The target is a putative restriction endonuclease domain-containing protein from Verrucomicrobiota.

Target sequence: MSAALKLDPRPPKWTVQDYLEAEKTSEVRHEFVAGDLYAMAGASEDHNFISLNIAAAIRNHLRGKPCKVFIHDMKVHVFANLTLFYYPDVMVVCDPEDTERYYKTRPRIIVEVVSSSTLNTDTREKLITFIQLPSLEEYVLVEQDSMTVTVHHRSKNWLPDVLTGADAVLELSSIGFSLPLREVYEGVFPK

Starting minibinder: QELTESEKFSLFLEFLLQNYPDEFRQFIRALARGPDTEESRIEGFREFMETSEGGREFLEELRRR

Structure prediction before any mutation:
Amino acid sequence: MSAALKLDPRPPKWTVQDYLEAEKTSEVRHEFVAGDLYAMAGASEDHNFISLNIAAAIRNHLRGKPCKVFIHDMKVHVFANLTLFYYPDVMVVCDPEDTERYYKTRPRIIVEVVSSSTLNTDTREKLITFIQLPSLEEYVLVEQDSMTVTVHHRSKNWLPDVLTGADAVLELSSIGFSLPLREVYEGVFPK
Amino acid sequence: QELTESEKFSLFLEFLLQNYPDEFRQFIRALARGPDTEESRIEGFREFMETSEGGREFLEELRRR
Repeated sequence: MSAALKLDPRPPKWTVQDYLEAEKTSEVRHEFVAGDLYAMAGASEDHNFISLNIAAAIRNHLRGKPCKVFIHDMKVHVFANLTLFYYPDVMVVCDPEDTERYYKTRPRIIVEVVSSSTLNTDTREKLITFIQLPSLEEYVLVEQDSMTVTVHHRSKNWLPDVLTGADAVLELSSIGFSLPLREVYEGVFPK
Repeated sequence: QELTESEKFSLFLEFLLQNYPDEFRQFIRALARGPDTEESRIEGFREFMETSEGGREFLEELRRR
């Protein structure tokens, strides 16, 4: 009797496998949170310039070294099972055992370019999640509406270090990299 | 060897994501609304663990390990 009345109390969720497969051909990228998909909006010209300036500088710095840099279209996977997939704006991976072709699990650095409308809510939620990645050494928030960069270092217990102005220097000590904010914001500021 | 608060926090997040995904989202949002400090996150972790179904089950899971 009771076995015949078994009900699934929740609506169907996406499996990880179905998500990863669908994402290969999707016209828009989706973040994945425990079976739910969240479509990502397109980015501004300023967002793209900032991401490109940082990624290009890091890529040049890493030539001939065993680290890889990714921009926009590489997923990061957090937690082992029912899982989180996000698309960082810039991601650095230095672990040769991180061999998945469509997502990474052992990033060393994550950079997010953010607007003032998303700065306080979504970025704090992601910070709490990303610092759970054992491999992560720096998490960087780059504001597109002002020359402000916030760096969180594992070595400093993830406390924010706020950098402002063109002469401030973004330092990513985990890869021995530095970049003045004037170069981070090249083509974006001054307006 | 006894787990640190930080290690318990990380295990709790993973446990909630796997077993109580709605509580995971509630917990992350609650922490994100508070002050952006480790003290605030640990305080929120302790409160949530004591008052949620996932928290009670997590404590039992820790005892079994």

All structures and outcomes here come from computation, and none has been measured in an experiment.

The starting binder is our template, and its R41, on helix 3, only grazes target I128. Is predicted binding up, down or flat after R41→L? Far down. The design has no reliable pose to inspect, and so faint a contact does not explain so large a loss.

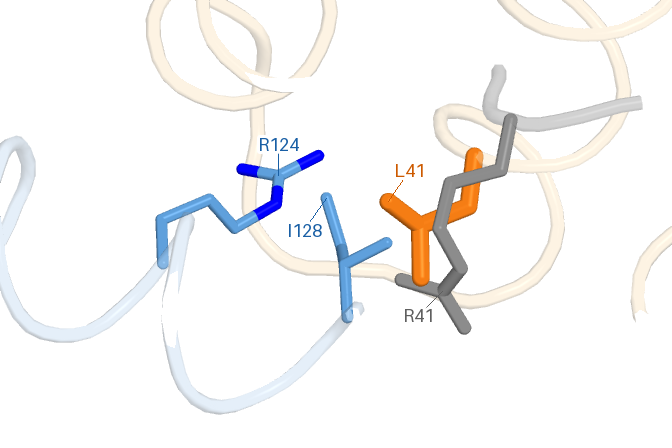
R41→L beside target R124 and I128, with the old side chain gray, the new one orange and target residues blue. The close-ups each come from a single predicted structure, whose polar contacts are dashed; the text goes by what most predictions agree on, which may be fewer bonds.

Now combine R41→E with L11→A and L59→K, at two leucines that make no lasting target contact. Does this improve or worsen predicted binding? It worsens it. Again no dependable pose emerges, and we cannot divide the blame among the changes.

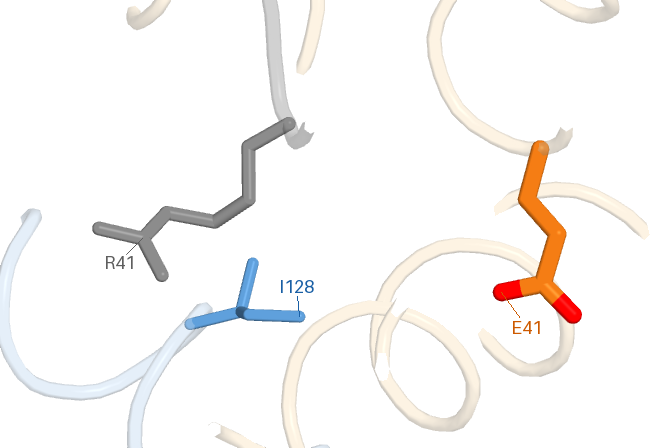
R41→E near target I128, overlaid on the template's pose.

Binder A32, on helix 2, rests against target R124 and E125 and makes a backbone hydrogen bond to R124. True or false: A32→N leaves predicted binding about the same? True, and we keep the template. Asparagine still touches R124, but the hydrogen bonds to it from binder positions 32 and 34 disappear, suggesting that they are dispensable or compensated for.

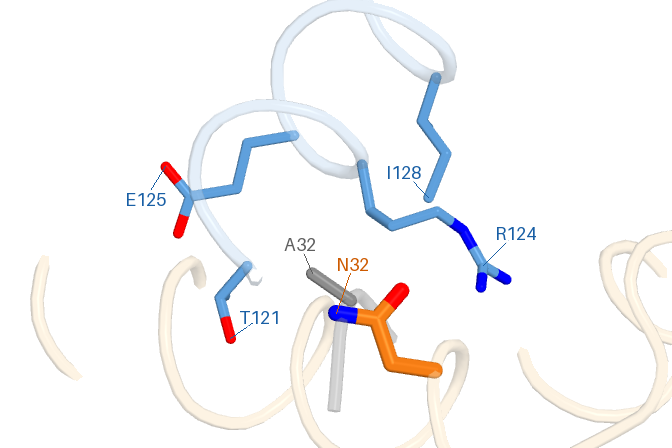
A32→N with target T121, R124, E125 and I128.

Binder F24 brushes target F79, L84 and T129, while binder R29 and E38 skim target E125 and N157, respectively. Do F24→I, R29→P and E38→Y strengthen or weaken the modelled complex? They weaken it greatly, leaving no trustworthy pose. Proline may disturb helix 2, although it is not tested alone.

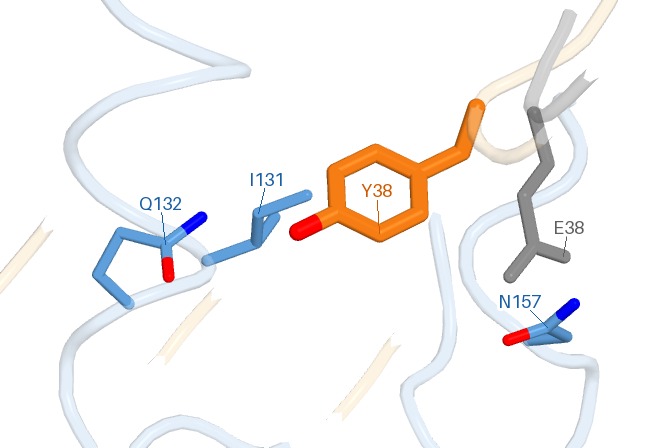
E38→Y overlaid on the template's pose, near target I131, Q132 and N157.

Take F24→Y at that same lightly touching position, Q26→A at one without steady contact, and I28→M, where isoleucine lies against target E125 and I128. Is the predicted effect helpful, harmful or neutral? Helpful, and this becomes the template. M28 keeps both partners, Y24 grazes target T129, and binder E14 gains a hydrogen bond to target T83. Flexible methionine may let the helices settle better, but the credit belongs to the set.

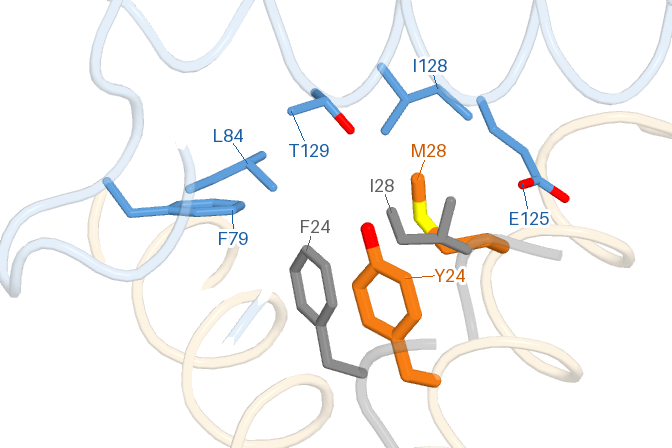
I28→M and F24→Y among target F79, L84, E125, I128 and T129.

The binder's loop residue D36 only skims a target patch that includes R124, L127 and W158. Does D36→M send predicted binding up, down or nowhere? Up, and we carry it forward. Methionine nestles against target R124, L127 and I128, while binder T37 and E38 engage target N157. A longer, uncharged side chain probably suits this partly nonpolar surface better than aspartate.

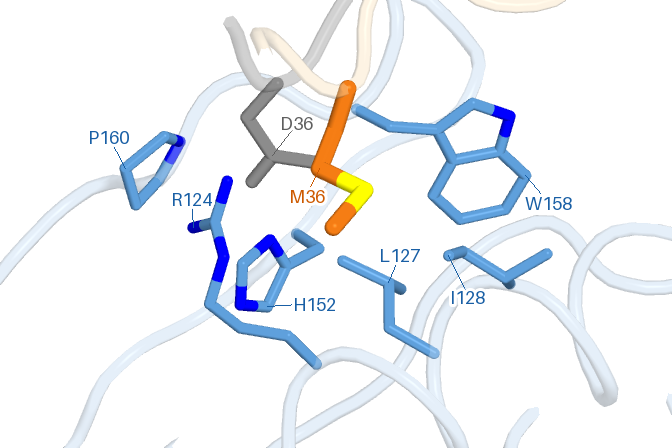
Binder D36→M with target R124, L127, I128 and W158.

On helix 1, binder E14 leans on target F79 and hydrogen-bonds to the target's A80 and N81 backbone, as well as to the N81 and T83 side chains. Should we expect E14→I to improve or worsen binding? The prediction is much worse. Isoleucine retains only the F79 contact. Its side chain cannot form hydrogen bonds, so the lost polar network is the likely cause.

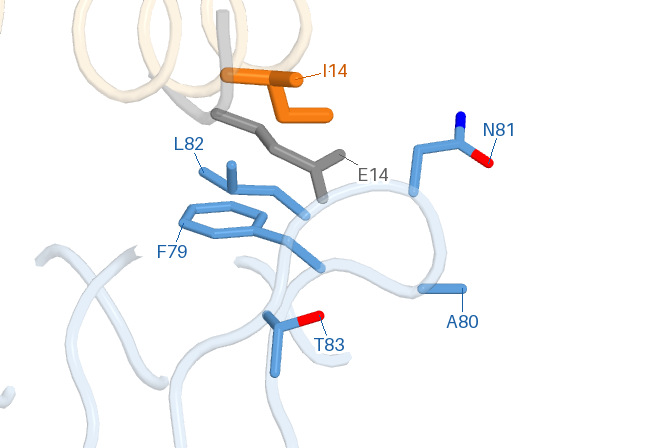
E14→I beside target F79, A80, N81 and T83.

Its neighbor L13 sits against target F79 and Q132. Suppose I claim that the L13→S design and the template are predicted to bind equally: true or false? False; the design fares far worse. Serine touches F79 but loses Q132, and binder F9 comes away from target I128. Leucine's nonpolar bulk seems to support the surrounding packing.

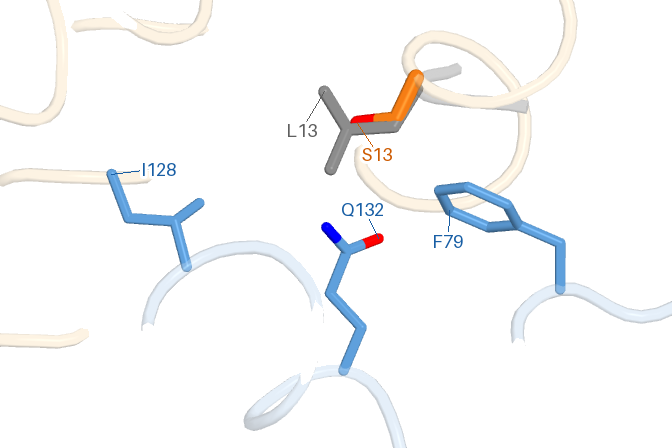
L13→S with target F79, I128 and Q132.

Consider E14→M at the hydrogen-bonding glutamate, R29→Q where arginine brushes target T121 and E125, and M36→K where methionine covers target R124, L127 and I128. Is the modelled complex stronger or weaker? Much weaker, with no convincing pose. Losing the glutamate's bonds and placing a positive charge near R124 are both plausible causes.

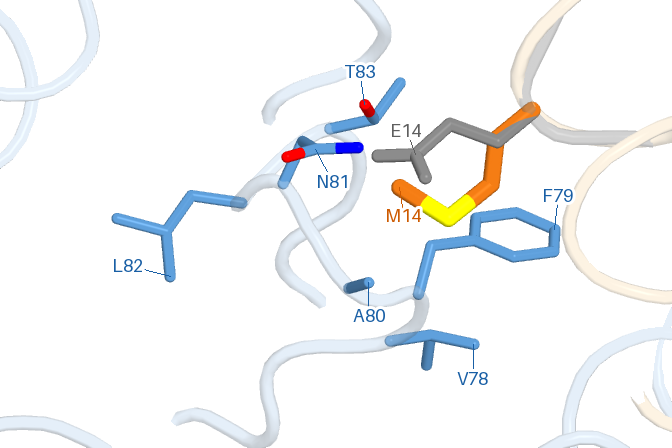
E14→M overlaid on the template's pose, beside target F79, A80, N81 and T83.

Binder L17 contacts target V33, A34, T83 and L84, and M36 covers the patch we just saw. Binder E38 makes a backbone hydrogen bond to target N157, and R41 now meets target I131. How would you rate L17→A, M36→Q, E38→L and R41→W together? They help predicted binding, giving us a new template.

The pose shifts, and W41 spreads across target L127, I128 and I131. Q36 holds only target R124, while A17 and L38 make glancing contacts. Binder D22 gains a salt bridge to target R10, though E14 loses target T83. Tryptophan's broad ring may outweigh the lost packing, supplying a surface that leucine at 41 could not, but its contribution is not isolated.

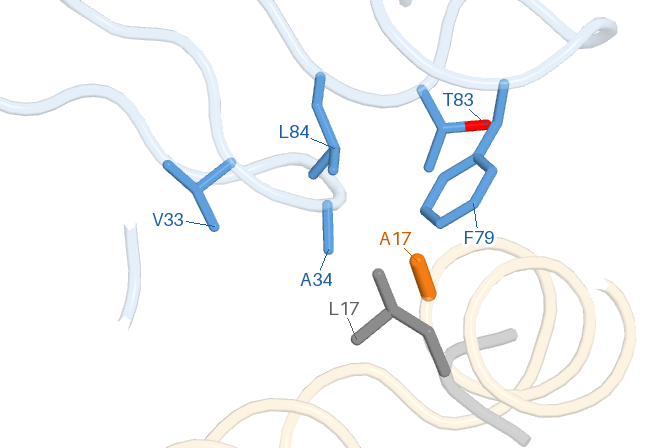
L17→A with target V33, A34, F79, T83 and L84.

Binder F9 presses on target I128 and Q132, Q18 hydrogen-bonds to target N81, M28 meets target E125 and I128, and T37 grazes target L159. Where does predicted binding go after F9→E, Q18→L, M28→H and T37→F? Sharply down. The binder cannot be placed with confidence, perhaps because polar side chains replace two nonpolar partners of I128.

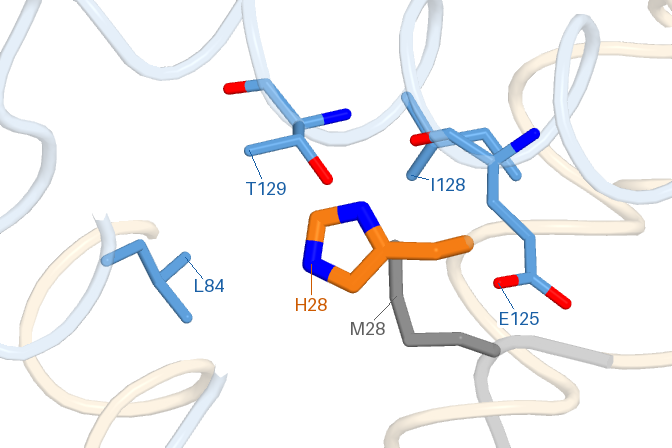
M28→H overlaid on the template's pose, among target L84, E125, I128 and T129.

Binder Y20 lies along target L7, D8 and P9, with N19 brushing target P9 and R10. Binder R29 touches target T121, and E53 has no regular partner. Can you tell me whether N19→I, Y20→A, R29→P and E53→Q improve or worsen predicted binding? They worsen it. P29 meets target E125, and the other three make no lasting contact. Lost tyrosine packing or a proline-strained helix could be responsible.

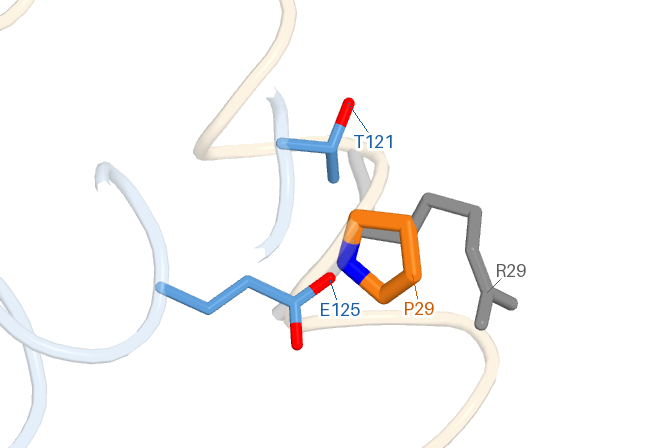
R29→P beside target T121 and E125.

Recall that M28 contacts target E125 and I128, Q36 target R124, and W41 target L127, I128 and I131. True or false: M28→I, Q36→D and W41→M leave expected binding about equal? False; it is predicted to be far worse. I28 keeps both partners and the aspartate forms a salt bridge with R124, but M41 reaches only I128, which binder F9 releases. Thinner nonpolar packing probably contributes.

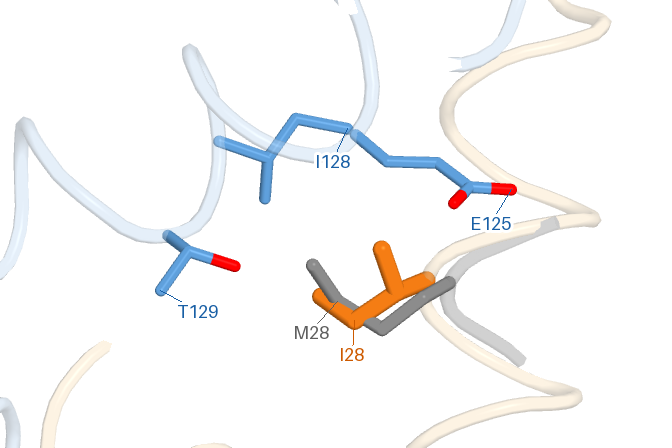
M28→I with target E125, I128 and T129.

What about Q36→D alone, replacing the glutamine that rests on target R124: does it strengthen or weaken the modelled complex? It weakens it. Aspartate keeps that contact and adds a salt bridge, so the contacts do not explain the loss. Stripping water from a charge beside nonpolar residues may cost more than the bridge returns, which also fits the earlier gain from methionine.

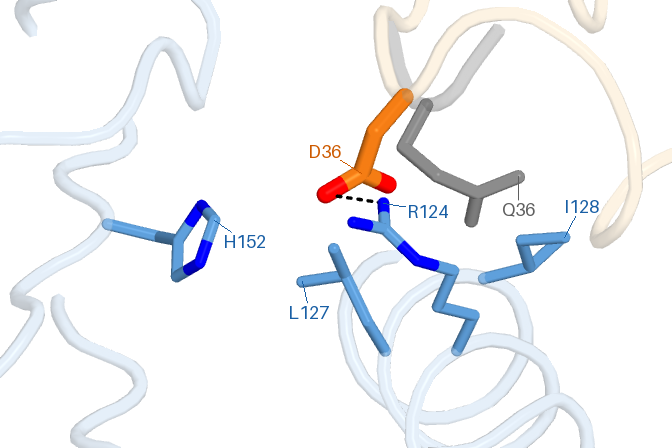
Q36→D near target R124, L127, I128 and H152.

Binder R25 forms a salt bridge with target D36 and a hydrogen bond to the backbone of target V33, while sitting near the like-charged target R10. Binder R33 grazes target R124, and G54 skims target L5 and L7. Do R25→K, R33→A and G54→I help, hurt or do neither? They help in the prediction, and all are kept.

K25 preserves the salt bridge and rests against V33, though it lies near the positive target K13. A33 still only grazes R124, I54 has no steady partner, and binder M28 gains target T129. These contacts offer no clear single cause.

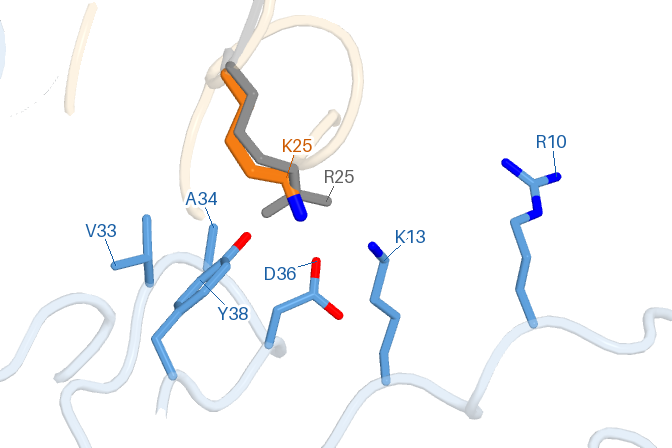
R25→K among target R10, K13, V33 and D36.

This last design is the best overall, and it is predicted to bind far better than the start. It carries L17→A, F24→Y, R25→K, Q26→A, I28→M, R33→A, D36→Q, E38→L, R41→W and G54→I.

Final sequence: QELTESEKFSLFLEFLAQNYPDEYKAFMRALAAGPQTLESWIEGFREFMETSEIGREFLEELRRR

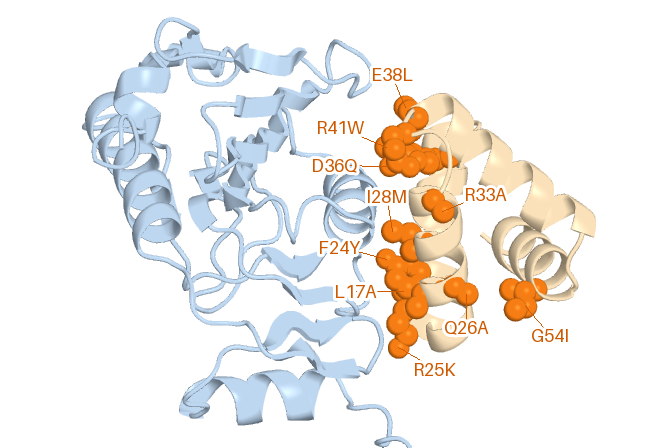
The final complex, with the target pale blue, the binder pale orange and side chains that differ from the start as orange spheres.

So what does this target want? The predictions favor substantial nonpolar side chains around its I128, supplied by binder F9, M28, L31 and W41, with the tryptophan extending to target L127 and I131. On helix 1 they favor leucine at 13 against target F79 and Q132, and glutamate at 14 to hydrogen-bond with the target's A80 and N81 backbone. At binder position 36 they favor an uncharged, fairly long side chain, such as methionine or glutamine.

Polar contacts complete the modelled interface: binder S10 and Q18 hydrogen-bond to target Q132 and N81, and binder D22 and K25 pair with target K13 and D36, although none is tested alone.

Single changes in the binder argue against serine at 13, isoleucine at 14, leucine at 41 and aspartate at 36, even when that aspartate forms a salt bridge. More tentatively, since they appear only in combinations, the predictions also disfavor proline within helix 2 and polar replacements at 9 and 28.